The binder covered a surface of a gammaproteobacterial pyridoxamine 5'-phosphate oxidase family protein where helices, strands and loops meet, mixing exposed hydrophobic side chains with polar and acidic ones. All structures and outcomes below were computed, and none was tested in the laboratory.

Target sequence: MIDKAQRLQDRIGPEIQAFRHSCLSLQLASLDADDFPHASYAPFIYQNLCYYILISDIAIHGQNLQRNPNVGLMLLEDEADTKDIFARRRLTYTAKAERVERDSDTWQHITQLMQQRAGATCNTLCELQDFKLYCLRPITGRYVKGFGKAFVIDADERPGVTALNEGHVSSLKSGRRTG

Starting binder: FKFNFDKYPPSTQRFLRQVAKRIEKTLKSQGKKLSEEDLEKYLQLYQKLFEKFHDGEPFASFIFDN

Predicted complex (target, then binder):
Amino acid sequence: MIDKAQRLQDRIGPEIQAFRHSCLSLQLASLDADDFPHASYAPFIYQNLCYYILISDIAIHGQNLQRNPNVGLMLLEDEADTKDIFARRRLTYTAKAERVERDSDTWQHITQLMQQRAGATCNTLCELQDFKLYCLRPITGRYVKGFGKAFVIDADERPGVTALNEGHVSSLKSGRRTG
Amino acid sequence: FKFNFDKYPPSTQRFLRQVAKRIEKTLKSQGKKLSEEDLEKYLQLYQKLFEKFHDGEPFASFIFDN
């Protein structure tokens, strides 16, 4: 017997996957040495339930991740594809960054996928020793597909039990005060 | 330091000097040392990337302003 959580997952899971596949880069929030947020972006590969980015130690976000692994990430539809600016489709996560060891099986597999998806420049970036591969491991996320259609999701992109039972962040029945 | 910045155009020189400074500072903070030979290889790779584009400034910005 399929319950409410499974029916919701069956609807939104494929949509999240398709939306993520349409994005070549993510927007990143990292913390500087004074714990102020820093906004940046990076091309990414999604694999093994993680968002992988290849970034340089000499870049601001590379310096930030060396010191503090706590990040936010966002996939956001392009403004050119947005019918109403107040209802942009997006996926966000809080996440922790984990360094992937160079020349490990994971490093080799992910950088190969990134070369295929982001182009040949990635090959030269991989030769630079200051470029590090990070796995951004999701903790808690939100998927917004339009007006009144927001879902709190876990690391597996599944609706949380609280979201299903409380309704606010994943329900059309309750009012939403976040703007 | 063996790398000859002066053989490159002024914009490439400015880029590579900034890369060298940041690499050395970053490695020092990690408790690592970079041989002059390895730093030269780094700078040569960065030089090729910078000059691969008709204008290297977008690549410099991708590195320094992220």

Initially, the binder's first helix lay against target Asp57, Ile58, Gln63 and Gln66, and its second followed the target from Thr121 to Asp130. Its third helix and tail reached target residues including His38, Tyr41, Pro43 and His61. Each step edited the running best, at first this starting design, and was compared with it.

## Step 1: Positions 62 and 66

With Phe62→Met and Asn66→Glu, the modelled interface deteriorated sharply. The third-helix phenylalanine had rested on target Tyr41 and Pro43, while the terminal asparagine hydrogen-bonded to target His38, Tyr41 and His61. The variant could not be placed reliably, and neither edit could be blamed individually.

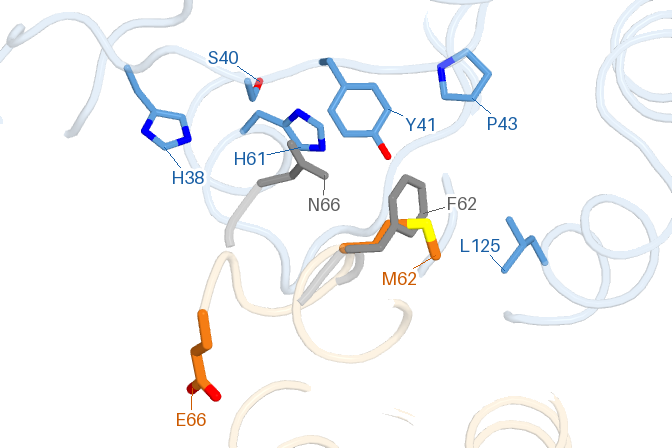
Phe62→Met and Asn66→Glu overlaid on the earlier pose near target His38, Tyr41, Pro43 and His61, with old side chains gray, new ones orange and target residues blue. The close-ups each come from a single predicted structure, whose polar contacts are dashed; only those that persist from model to model count as bonds in the text.

## Step 2: Positions 46 and 62

Tyr46→Thr with Phe62→Leu scored far below the running best. Tyr46, in the second helix, had lain against target Leu128 and Asp130 and hydrogen-bonded to the latter. Two aromatic rings were removed together, and no dependable binding geometry emerged.

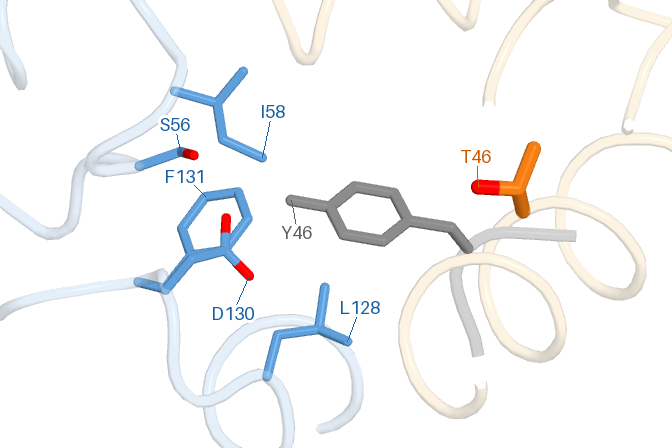
Tyr46→Thr near target Leu128, Asp130 and Phe131.

## Step 3: Position 46

Tyr46→Glu alone was predicted to be severely damaging. The placement was again uncertain, but glutamate would forfeit the ring's packing and bring negative charge near target Asp130.

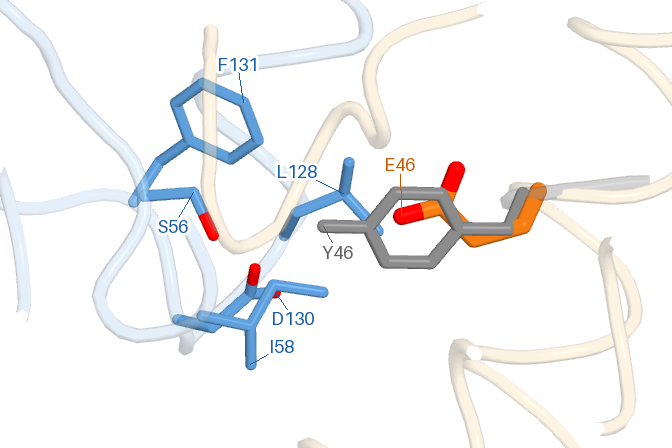
Tyr46→Glu overlaid on the earlier pose near target Leu128 and Asp130.

## Step 4: Positions 4 and 66

Predicted affinity fell steeply with Asn4→Asp and Asn66→Asp. Loop position 4 made no lasting contact in either form. Asp66 still hydrogen-bonded to target His38 and His61 but left Tyr41, and the third helix lost packing on target Leu125 and Pro43, suggesting a disturbance beyond the tail.

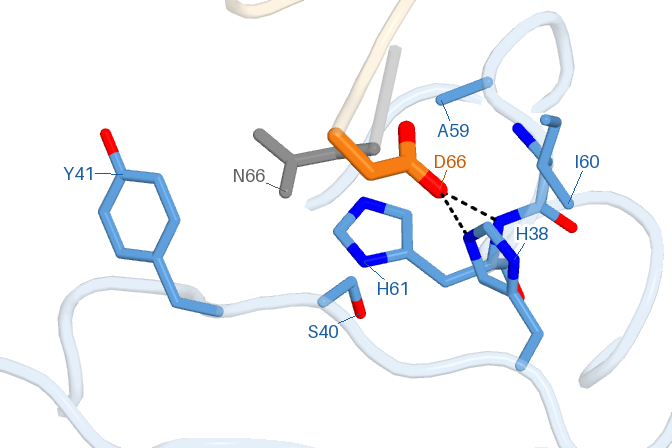
Asn66→Asp near target His38, Tyr41, Ile60 and His61.

## Step 5: Position 42

Tyr42→Leu scored above the starting design and became the running best. This second-helix residue kept its contact with target Leu128 but gave up Gln129, while binder Ile23 gained target Ile58 and Asp130. The smaller side chain may have let the first helix settle closer.

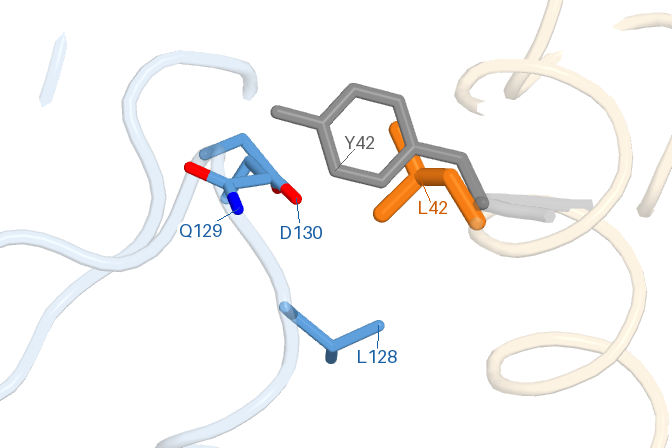
Tyr42→Leu beside target Leu128, Gln129 and Asp130.

## Step 6: Position 42

After Leu42→Phe, the modelled interface deteriorated greatly. The ring touched target Asp130 instead of Leu128, displacing binder Ile23's contact with that aspartate, and binder Gln30 lost its hydrogen bond to target Asp57. Bulk without tyrosine's hydroxyl apparently suited this acidic loop poorly.

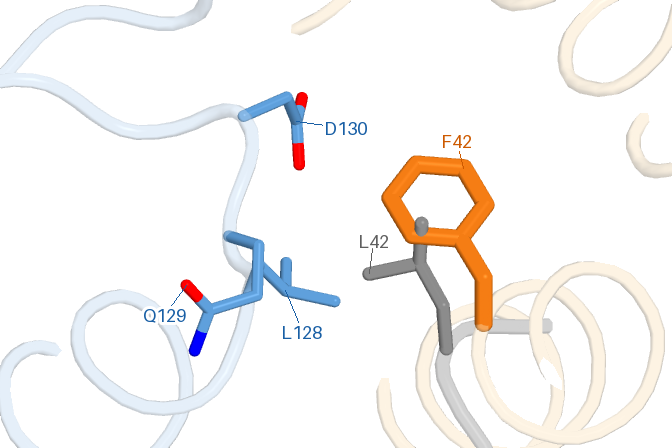
Leu42→Phe beside target Leu128, Gln129 and Asp130.

## Step 7: Position 52

Lys52→Arg lowered predicted affinity. Lysine, late in the second helix, had hydrogen-bonded to target Thr121, whereas arginine found no stable partner. Distant contacts also shifted, including the loss of binder Val19's packing on target Ile58, so the cause was unclear.

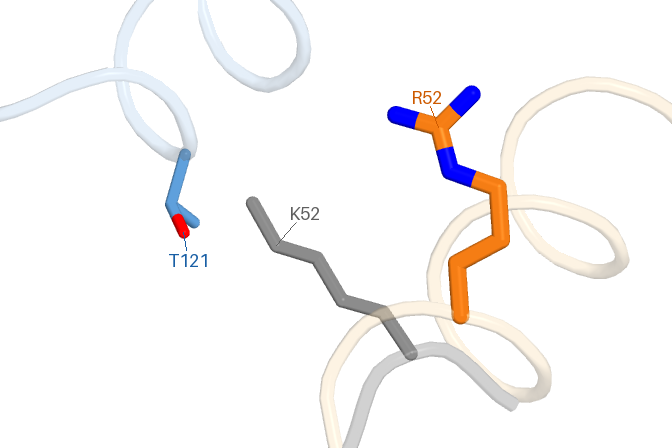
Lys52→Arg near target Thr121.

## Step 8: Positions 42 and 63

Leu42→Asn with Ile63→Val was predicted to be advantageous, and both edits were carried forward. Asparagine stayed against target Leu128 and added hydrogen bonds to Asp130 and the Gln129 backbone, as a compact amide can. Valine, in the third helix, retained target Ile58 but lost Phe131. The new bonds offered a plausible explanation, although neither edit was tested alone.

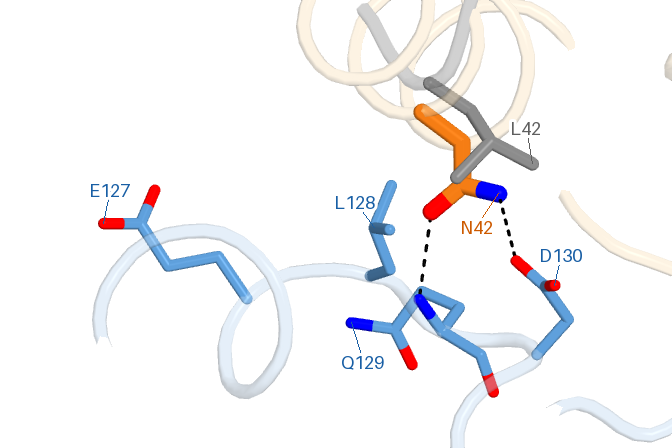
Leu42→Asn beside target Leu128, Gln129 and Asp130.

## Step 9: Positions 34 and 53

Leu34→Val with Phe53→Ile scored below the running best. These loop residues had respectively touched target Gln129 and grazed Thr121; their smaller replacements held neither contact. Hydrogen bonds from the binder to target Thr121 and His38 also disappeared.

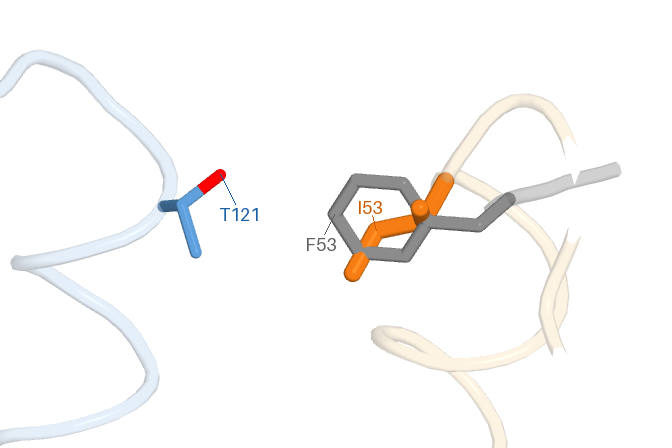
Phe53→Ile near target Thr121.

## Step 10: Positions 30 and 66

Gln30→Met and Asn66→Trp brought a large fall in predicted affinity. Methionine could not reproduce the first-helix glutamine's hydrogen bonds to target Asp57 and Gln66. Tryptophan abandoned target His38 and Tyr41 for Ser56 and Phe131, and the third helix lost packing. Either edit could have contributed.

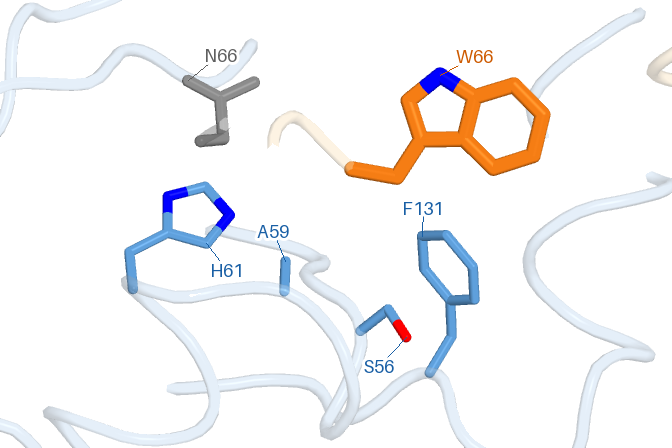
Asn66→Trp near target Ser56, His61 and Phe131, with the old binder overlaid on the new pose.

## Step 11: Positions 34 and 42

The pair Leu34→Gln and Asn42→Arg was predicted to be highly damaging. Gln34 lost leucine's contact with target Gln129, and Arg42 exchanged asparagine's hydrogen bonds for a salt bridge with target Asp130. Binder Ile23 and Gln30 lost the same contacts as with Phe42, hinting at crowding despite the complementary charge.

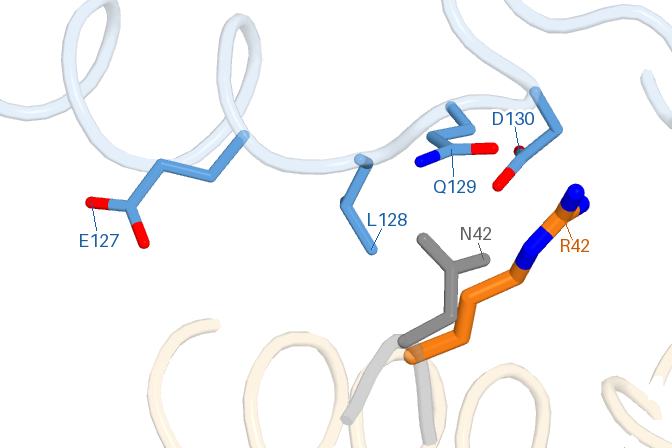
Asn42→Arg beside target Leu128, Gln129 and Asp130.

## Step 12: Position 52

Lys52→Glu was predicted to be tolerated, scoring about level with the running best, and was not kept. Glutamate only brushed target Thr121. The lysine's hydrogen bond therefore seemed dispensable, and its loss was unlikely to explain the arginine result.

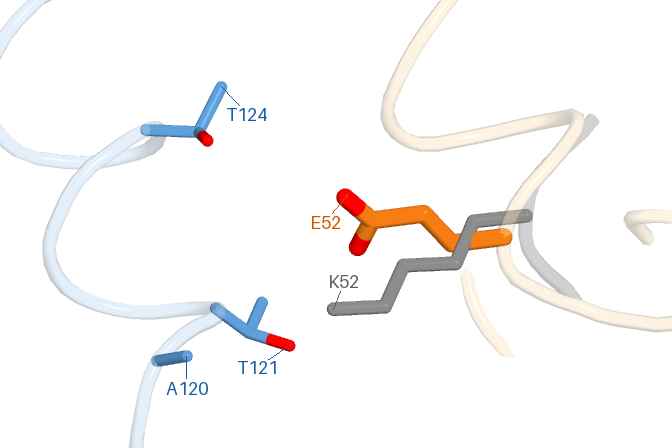
Lys52→Glu near target Ala120, Thr121 and Thr124.

## Step 13: Positions 45 and 49

The modelled interface deteriorated with Leu45→Val and Leu49→Phe, both in the second helix. Valine kept target Glu127 and Leu128 but no longer reached Thr124, while phenylalanine extended from Thr124 to Thr121. The two leucines probably matched this helical surface better.

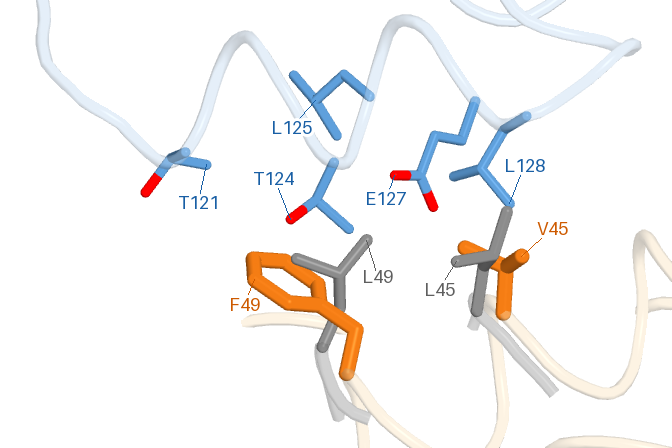
Leu45→Val and Leu49→Phe along target Thr121, Thr124, Glu127 and Leu128.

## Step 14: Positions 22 and 34

Arg22→Leu with Leu34→Lys scored far below the running best. Leucine in the first helix packed against target Ile58 as arginine had, while Lys34 kept only a glancing contact with target Gln129. Binder contacts with target His38, Tyr41 and Asp130 were lost elsewhere; the local changes hardly explained so large a decline.

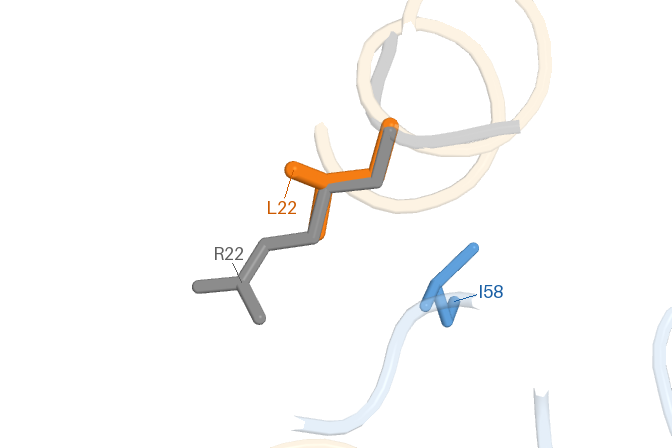
Arg22→Leu against target Ile58.

## Step 15: Positions 32 and 49

Predicted affinity dropped heavily after Lys32→Glu and Leu49→Phe. Loop position 32 had no persistent contact before or after. Phe49 spread from target Thr124 to Glu127 and Leu128, while binder Leu45 lost Thr124 and Gln30 lost target Asp57. The ring may have crowded its neighbours, though the charge reversal could also have mattered.

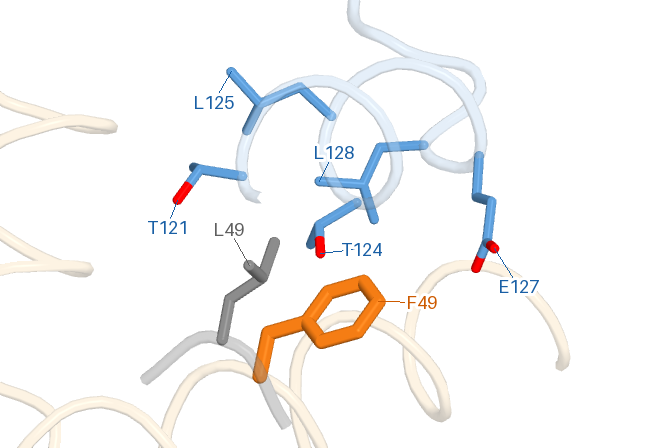
Leu49→Phe near target Thr124, Glu127 and Leu128.

## Step 16: Position 22

Arg22→Lys left predicted affinity essentially unchanged and was not adopted. Both residues lay against target Ile58, suggesting that their aliphatic stems served equally well.

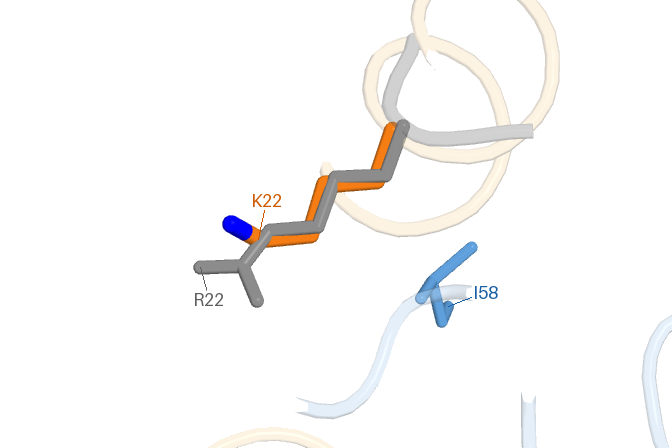
Arg22→Lys against target Ile58.

## Step 17: Positions 23 and 66

With Ile23→Leu and Asn66→Glu, the modelled interface improved, giving a new running best. Leucine preserved the first helix's contacts with target Ile58 and Asp130. Glu66 gave up asparagine's hydrogen bonds and simply rested on target Ile60, but binder Asp65 now bonded to target His38, and binder Phe64 gained Ile58 and a backbone bond to Ile60. This rearranged tail may explain the gain, though the edits were not separated. Glu66 had also appeared in step 1, casting suspicion there on Phe62→Met.

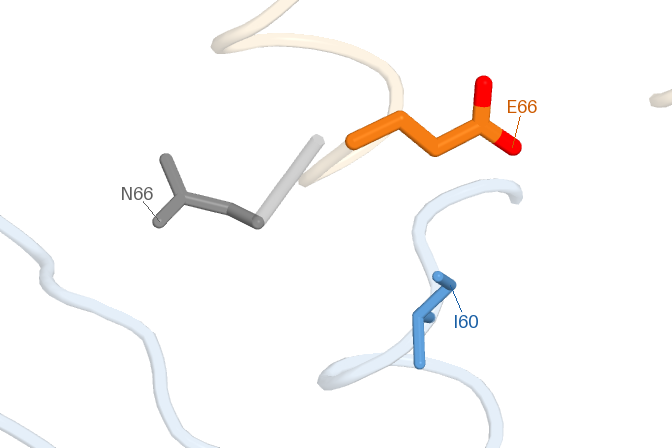
Asn66→Glu beside target Ile60, with the old binder overlaid on the new pose.

## Step 18: Positions 59 and 65

Phe59→Met with Asp65→Phe was predicted to be strongly damaging. Methionine lost the third-helix ring's contact with target Leu125. In the tail, aspartate had hydrogen-bonded to target His38 and His61, whereas phenylalanine, with its nonpolar side chain, merely skimmed Ala59 and Ile60. Binder Phe62 also left target Tyr41 and Pro43.

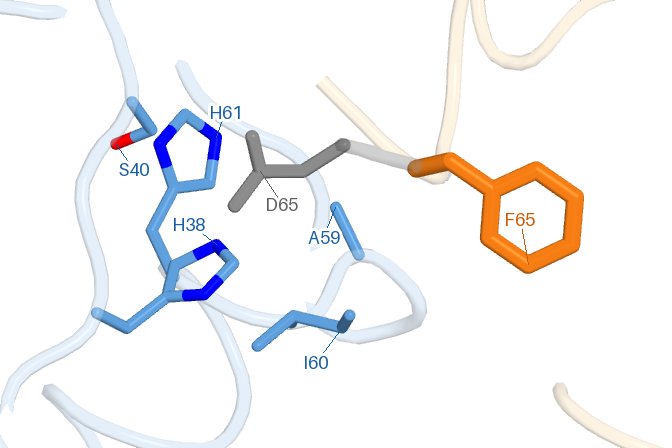
Asp65→Phe near target His38, Ala59, Ile60 and His61.

## What the predictions favor

The best design came from step 17. It carried Ile23→Leu, Tyr42→Asn, Ile63→Val and Asn66→Glu, scored far above the start and had a confidently modelled interface.

Final binder: FKFNFDKYPPSTQRFLRQVAKRLEKTLKSQGKKLSEEDLEKNLQLYQKLFEKFHDGEPFASFVFDE

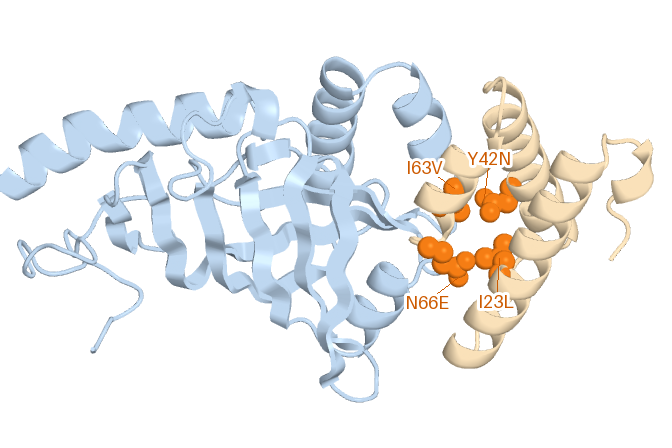
The final complex, with the target pale blue, the binder pale orange and side chains differing from the start as orange spheres.

The predictions favor a binder that surrounds target Ile58 with hydrophobic groups, here from positions 19, 22, 23, 63 and 64, and lays Leu45 and Leu49 along target Thr124 to Leu128. Target Asp130 appears best served by Tyr46 and a compact residue at 42, such as asparagine. Binder Phe59 and Phe62 cover target Leu125, Tyr41 and Pro43, although neither was edited alone. Polar partners complete the modelled interface: binder Thr26 for target Gln63, binder Gln30 for target Asp57 and Gln66, and binder Asp65 for target His38 and His61.

Lysine at 22 and glutamate at 52 were predicted to be tolerated. The predictions argue against phenylalanine at 42, glutamate at 46 and arginine at 52 and, less certainly because the edits were paired, against arginine at 42, a ring at 49 or 65, and replacing Leu34.